# Side-chain swaps in a nanobody against the CARD14 CARD domain

The target is the CARD domain of human caspase recruitment domain-containing protein 14 (CARD14).

Target sequence: DEETLWEMMESHRHRIVRCICPSRLTPYLRQAKVLCQLDEEEVLHSPRLTNSAMRAGHLLDLLKTRGKNGAIAFLESLKFHNPDVYTLVTGLQ

Starting nanobody, numbered sequentially rather than by an antibody scheme: QLQLVESGGGLVQAGGSMRLSCAASRNSNFPSMGWHRQAPGKQRELVAKIIFAVTKYADSVKGRFTISRDNTKNTVYLQMNSLKVEDTAVYYCAAKDLRSDETYWGQGTQVTVSS

Modelled complex:
């Protein structure tokens, strides 16, 4: 259920955007084909995104447009790169 | 090859409680698991589901039933309290692969609530 997954992640948005480093996550998200190269450039290098929290927030909003796979790939990237955030958001290890 | 094994069903008096268990045969992570039921002459209906930490319930069981799980065992539970005769059904465990939407079903366990 895509909607349920995004509701879950949105309830922890503040912690997510404070704790993730988008440049560490986007390579996996590219491999999973939920981001293309232009998406990655926008998230990491757009002059409109002036701090890490803005870049992280934009990454989340972009992944919302990528269907259920966007949510799943994001959670997989959290499990690998931010395991404490993954556990907080999902209740799993 | 995934197999789901339900247990805990049986006969119970109205007002009573019962706990169903469902164990997956593989040590696979199934973030989406749930319980459905089918009463005689009716279509199978969702009772409760759990996706990661999020639980959802059918209106008819909300406040009386609780779904939970122990991911170290790939086991999901359904605690059924304040049982009513209309809860009588075969209860089926389900596990869903989030990527493919493929659903794996158990063989079911009978729950019979007598007045």
């Amino acid at each position: 259920d895509e909607e349920t997954l995004w509701e879950m992640m949105e309830s922890h948005r503040h912690r997510i955007v404070r704790c993730i480093c988008p440049s560490r996550l986007t390579p996996y998200l590219r491999q999973a084909k939920v981001l293309c190269q232009l998406d990655e450039e926008e998230v990491l290098h757009s002059p409109r995104l002036t701090n890490s929290a803005m870049r992280a927030g934009h990454l989340l909003d972009l992944l919302k447009t990528r269907g259920k796979n966007g949510a799943i790939a994001f959670l997989e990237s959290l499990k690998f790169h931010n395991p404490d955030v993954y556990t907080l958001v999902t209740g799993l290890q | 090859q995934l197999q789901l094994v339900e247990s805990g069903g049986g006969l119970v008096q109205a007002g009573g409680s019962m706990r169903l268990s469902c164990a997956a045969s593989r040590n696979s992570n199934f973030p989406s698991m749930g319980w459905h039921r089918q009463a005689p002459g009716k279509q199978r209906e969702l009772v409760a589901k759990i996706i990661f930490a999020v639980t959802k319930y059918a209106d008819s069981v909300k406040g009386r039933f609780t779904i939970s799980r122990d991911n170290t065992k790939n086991t999901v539970y359904l605690q059924m309290n304040s049982l009513k005769v209309e809860d009588t059904a075969v209860y089926y465990c389900a596990a869903k692969d989030l990527r493919s939407d493929e659903t794996y079903w158990g063989q079911g366990t009978q729950v019979t609530v007598s007045s």

All structures and binding outcomes here are computed predictions, not measurements.

## Trial 1: D101W

Going by the prediction, would we regret ordering D101W?

Result: Probably; predicted binding gets far worse. In the starting design, our first incumbent, D101 of CDR3 forms a salt bridge with target K68. Tryptophan replaces that negative charge with a bulky ring, and the binder can no longer be placed reliably. Either the lost charge or the added size could be responsible.

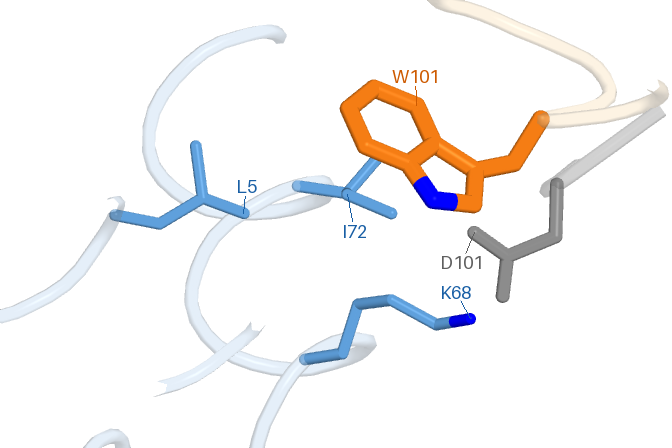
D101W beside target L5, K68 and I72, with the old side chain gray, the new one orange and target residues blue. Each close-up shows one of several predicted models, with close polar atoms joined by dashes; the text goes by what most predictions agree on, which may be fewer bonds.

## Trial 2: K49Y/F52I

Is predicted binding worse or better with K49Y/F52I?

Result: Far worse. In the incumbent's CDR2, K49 pairs with target D1, while F52 nestles among target L5, M8, L75, T90 and L92. The swaps remove a positive charge and shrink a hydrophobic side chain, and no dependable complex emerges. This trial cannot divide the blame between them.

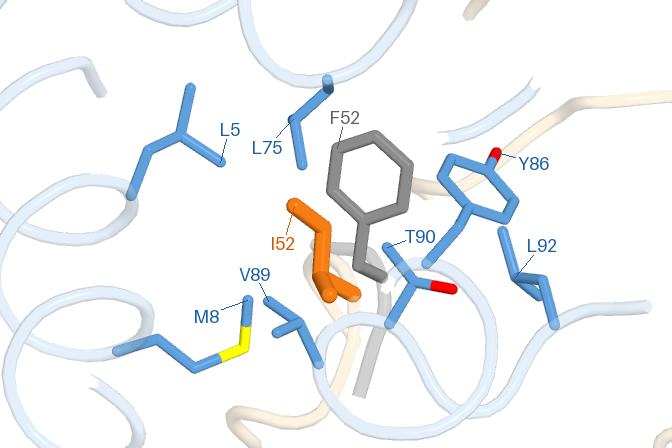
F52I among target L5, M8, L75, Y86, V89, T90 and L92.

## Trial 3: F52S

Does F52S impair this binder's modelled binding?

Result: Yes, severely. Small, polar serine cannot cover the largely hydrophobic target patch that the F52 ring occupies, and the binder's placement becomes uncertain. Because this swap comes alone, it suggests that burying the ring is central to the interface.

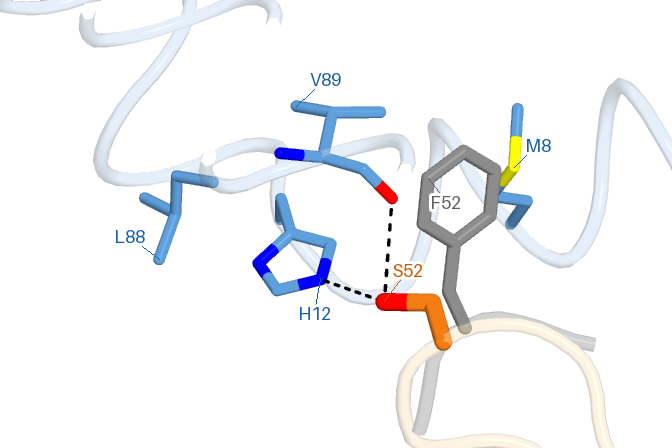
F52S with target M8, H12, L88 and V89.

## Trial 4: L98E

Is L98E an order we should expect to regret?

Result: Probably; computed binding falls sharply. L98 in CDR3 rests against target I72 and hydrogen-bonds through its backbone to target K68. Glutamate keeps that bond and adds a salt bridge to K68, but neither it nor binder R99 now leans on I72, and binder K96 sits near the like-charged K68. A new salt bridge apparently cannot repay the lost packing and possible repulsion.

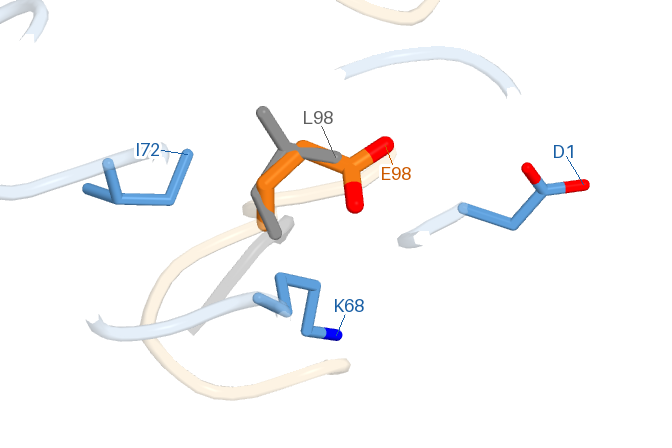
L98E near target D1, K68 and I72.

## Trial 5: L98V/R99L

Does modelled binding come out worse or better with L98V/R99L?

Result: Worse. In the incumbent, these CDR3 residues lie against target I72, and R99 forms a salt bridge with target E76. After the swaps the binder shifts: V98 meets target A73, and L99 meets target Y28, Q31 and A32. Binder P31 takes over target I72 and E76, binder K49 approaches the like-charged target K68, and binder F52 leaves target L5, M8 and T90. The original pair seems to help position the whole binder.

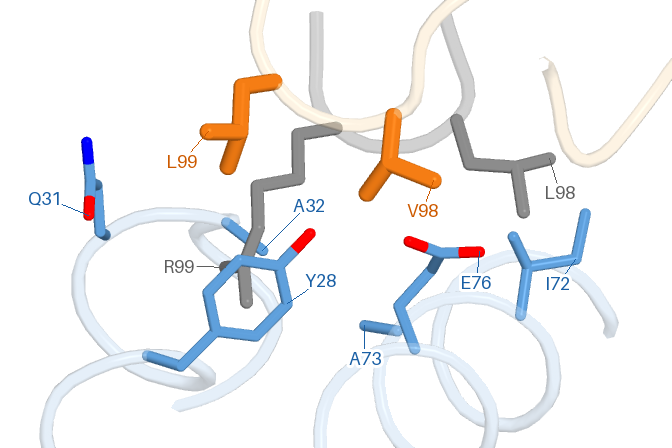
L98V/R99L with target Y28, Q31, A32, I72, A73 and E76.

## Trial 6: V54F/K56N

Is V54F/K56N predicted to impair binding?

Result: Yes, greatly. In CDR2, V54 fits against target T4 and M8, and K56 makes a salt bridge with target E7. The variant yields no trustworthy arrangement of the two proteins. Phenylalanine may be too large for valine's place, and asparagine lacks lysine's charge, but the effects cannot be separated.

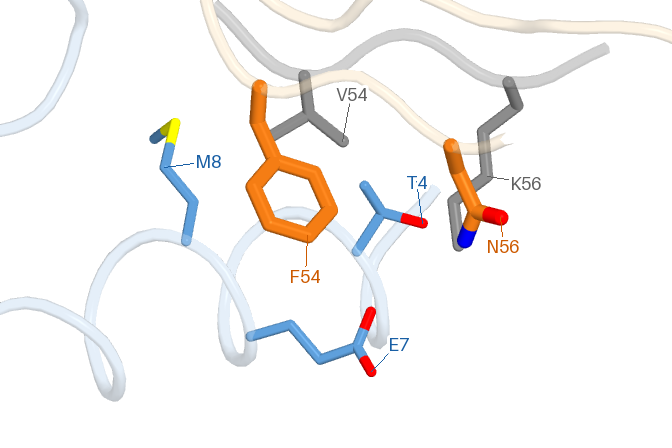
V54F/K56N beside target T4, E7 and M8.

## Trial 7: S32W

Would the prediction make us regret ordering S32W?

Result: No, it improves predicted binding. S32 in CDR1 has no consistent contact with the target. Tryptophan, with its longer reach and a ring NH that can act as a donor, hydrogen-bonds to target D1, and binder I51 now touches D1 too. The gain plausibly comes from putting an unused position to work. The S32W design becomes the incumbent.

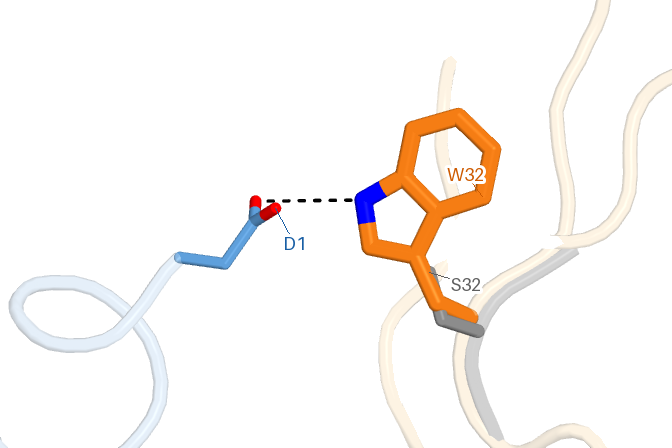
S32W next to target D1.

## Trial 8: K56R

Is computed binding worse or better with K56R?

Result: Neither; it is about the same. Arginine at this CDR2 position makes the salt bridge to target E7 that lysine made, suggesting that the positive charge matters more than the group carrying it. The incumbent keeps K56.

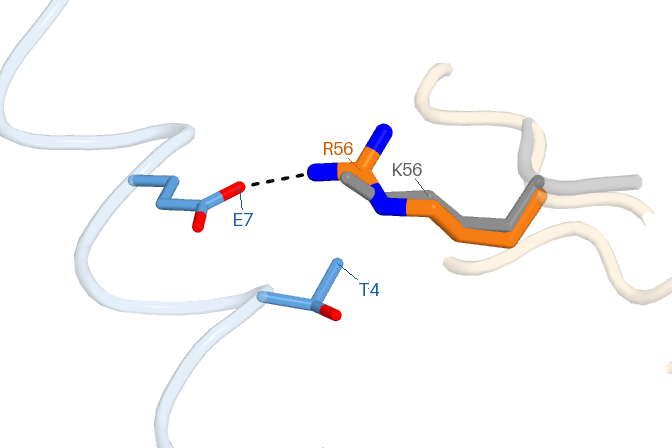
K56R with target T4 and E7.

## Trial 9: I51M

Does I51M impair predicted binding to the target?

Result: Yes, by a large margin. I51 in CDR2 sits against target D1 and T4. Methionine retains these and reaches target L5, while binder A53 gains packing with target T90 and binder K73 engages target G91 and L92. Binder D101 also escapes the like charge of target D1. However, the salt bridge from binder K56 to target E7 disappears. That may contribute, but the contacts do not readily explain so large a drop.

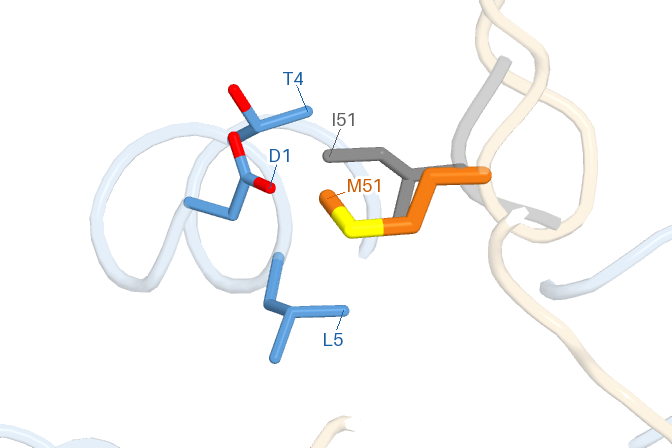
I51M beside target D1, T4 and L5.

## Trial 10: R99F

On predicted binding alone, is R99F a swap we would regret?

Result: Probably; it fares far worse. R99 in CDR3 offers packing to target I72 and a positive charge to target E76. Phenylalanine could in principle supply the packing, but not the charge, and the binder finds no convincing position on the target.

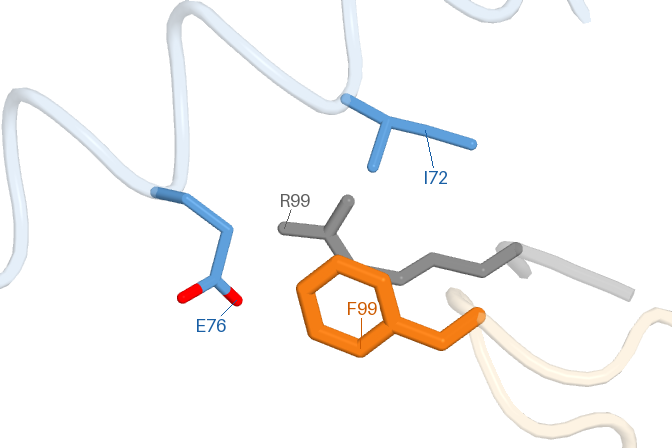
R99F with target I72 and E76.

## Trial 11: R99Y

Should we expect worse or better binding with R99Y?

Result: Worse, though the predicted loss is smaller than with phenylalanine. Tyrosine stays against target I72 and makes a backbone hydrogen bond to target K68, while binder L98 picks up target L5. The salt bridge to target E76 is gone. Neither aromatic ring can stand in for arginine, which points to the value of its charge.

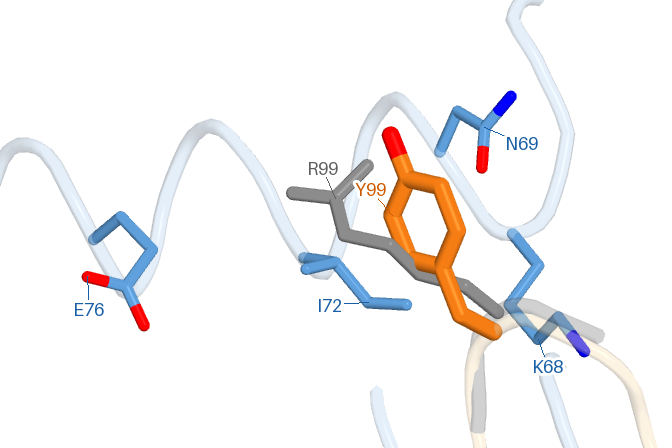
R99Y near target K68, N69, I72 and E76.

## Trial 12: I51Y/L98Y

Is modelled binding impaired by I51Y/L98Y?

Result: Yes, heavily. The incumbent's I51 in CDR2 touches target D1 and T4, and the backbone of its L98 in CDR3 bonds to target K68. With tyrosines there, the complex is too uncertain to read contacts from. Crowding by the larger rings is plausible, though either swap might be the cause.

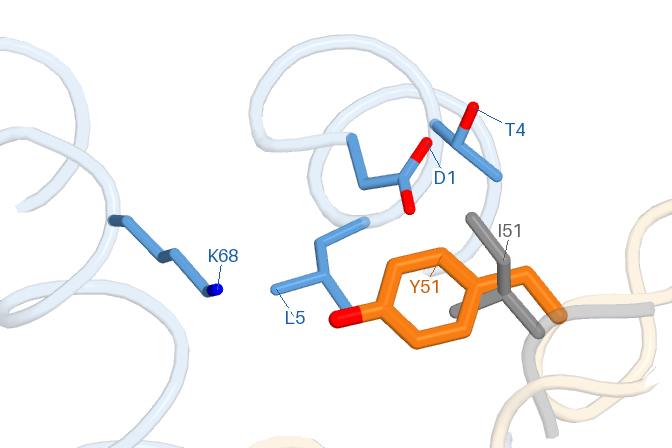
I51Y with target D1, T4, L5 and K68.

## Trial 13: A53N/K56R

Would we expect to regret ordering A53N/K56R?

Result: No, computed binding improves. A53 in CDR2 shares a backbone-to-backbone hydrogen bond with target T90. Asparagine preserves it, packs against T90 and adds a hydrogen bond to the backbone of target V89. Binder R56 maintains the salt bridge to target E7. Since K56R alone made little difference, A53N probably supplies the gain, its amide suiting the exposed target backbone. Both swaps join S32W in the incumbent.

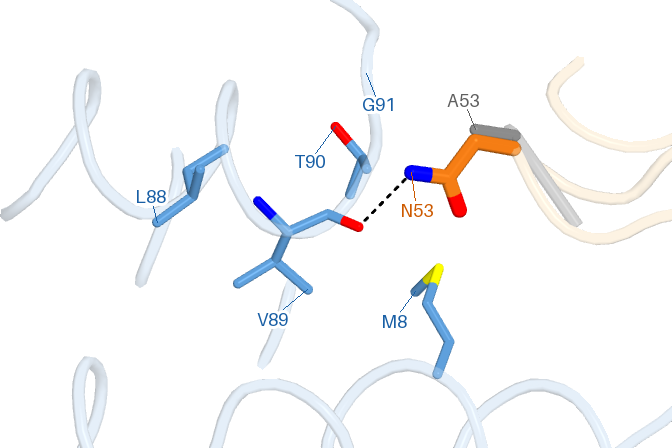
A53N among target M8, L88, V89, T90 and G91.

## Trial 14: T55P

Is binding predicted to be worse or better with T55P?

Result: Slightly better. Neither threonine nor proline at this CDR2 position keeps up any contact with the target, so contacts do not explain the change. Proline restricts the backbone and might steady its neighbours V54 and R56, but that is conjecture. T55P is carried into the incumbent.

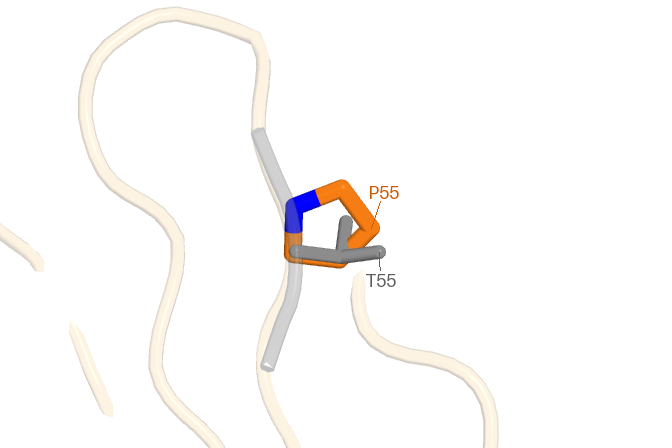
T55P, with no target residue near enough to be drawn.

## Trial 15: N53P/V54P

Does N53P/V54P impair computed binding?

Result: Yes, drastically. In the incumbent's CDR2, N53 bonds backbone to backbone with target T90 and lies against T90 and G91, while V54 covers target T4 and M8. The variant has no reliable binding geometry. Proline lacks a backbone NH, and consecutive prolines from 53 to 55 could well distort the loop that presents F52.

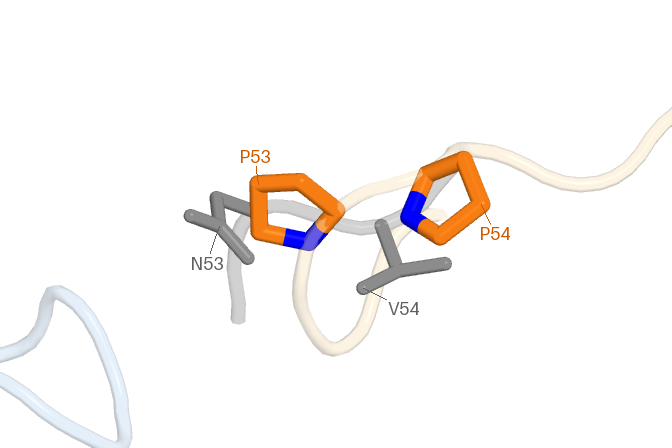
N53P/V54P, shown without target residues.

## Trial 16: N53T/D101S

Judging by the model, would we regret ordering N53T/D101S?

Result: Probably; predicted binding gets worse. In CDR2, T53 loses the backbone bond to target T90 and only grazes that region. In CDR3, S101 avoids the like charge of target D1 but gives up the salt bridge to target K68. Binder W32 and K96 also release D1, and binder L98 loses its bond to K68. New contacts from binder N29, R56 and R99 to target L92, T4 and N69, respectively, apparently fail to compensate. Neither swap is isolated, and the incumbent stays.

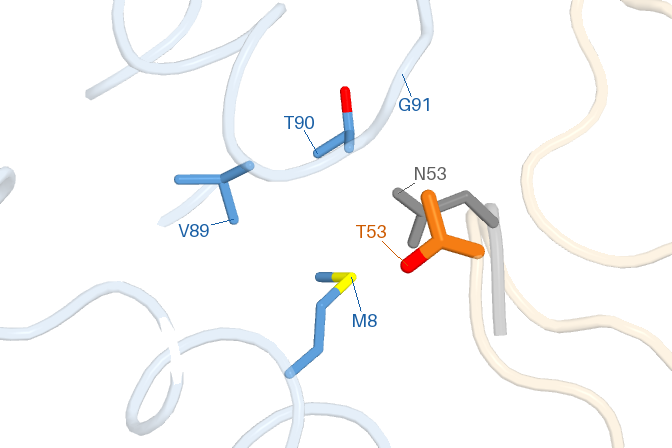
N53T beside target M8, V89, T90 and G91.

## The resulting design

The best design carries S32W/A53N/T55P/K56R. Its interface is modelled with confidence, and its predicted binding is far better than that of the starting nanobody.

Final sequence: QLQLVESGGGLVQAGGSMRLSCAASRNSNFPWMGWHRQAPGKQRELVAKIIFNVPRYADSVKGRFTISRDNTKNTVYLQMNSLKVEDTAVYYCAAKDLRSDETYWGQGTQVTVSS

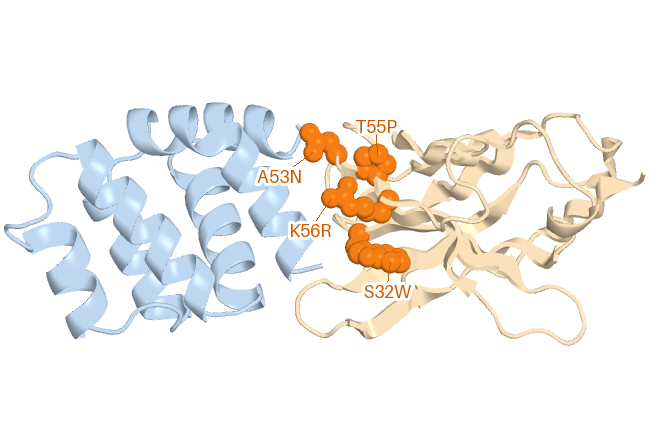
The whole final complex, with the target pale blue, the binder pale orange and the side chains of S32W/A53N/T55P/K56R as orange spheres.

## What this target wants from a binder

The predictions favor a hydrophobic centre in CDR2, with the ring of F52 against target L5, M8, L75, T90 and L92, flanked by the compact, branched I51 and V54. Asparagine suits binder position 53, where it keeps the backbone bond to target T90 and lies against T90 and G91, although its bond to target V89 does not persist in the final model. Framework N71 adds contacts with target G91 and L92. In CDR3, L98 and R99 cover target I72.

Around this centre, the predictions favor complementary charges: binder K49 and K96 for target D1, lysine or arginine at 56 for target E7, R99 for target E76, and D101 for target K68. Tryptophan at binder position 32 adds a hydrogen bond to target D1, and proline at 55 helps slightly without a steady contact of its own.

They disfavor shrinking binder F52, methionine at 51, glutamate at 98, phenylalanine or tyrosine at 99, and tryptophan at 101. Aromatic rings at 51, 54 and 98 and prolines at 53 and 54 also look risky, though they appear only in paired swaps. Throughout, predicted binding improves when a swap preserves the existing interface, while new contacts gained at the expense of established ones do not pay off.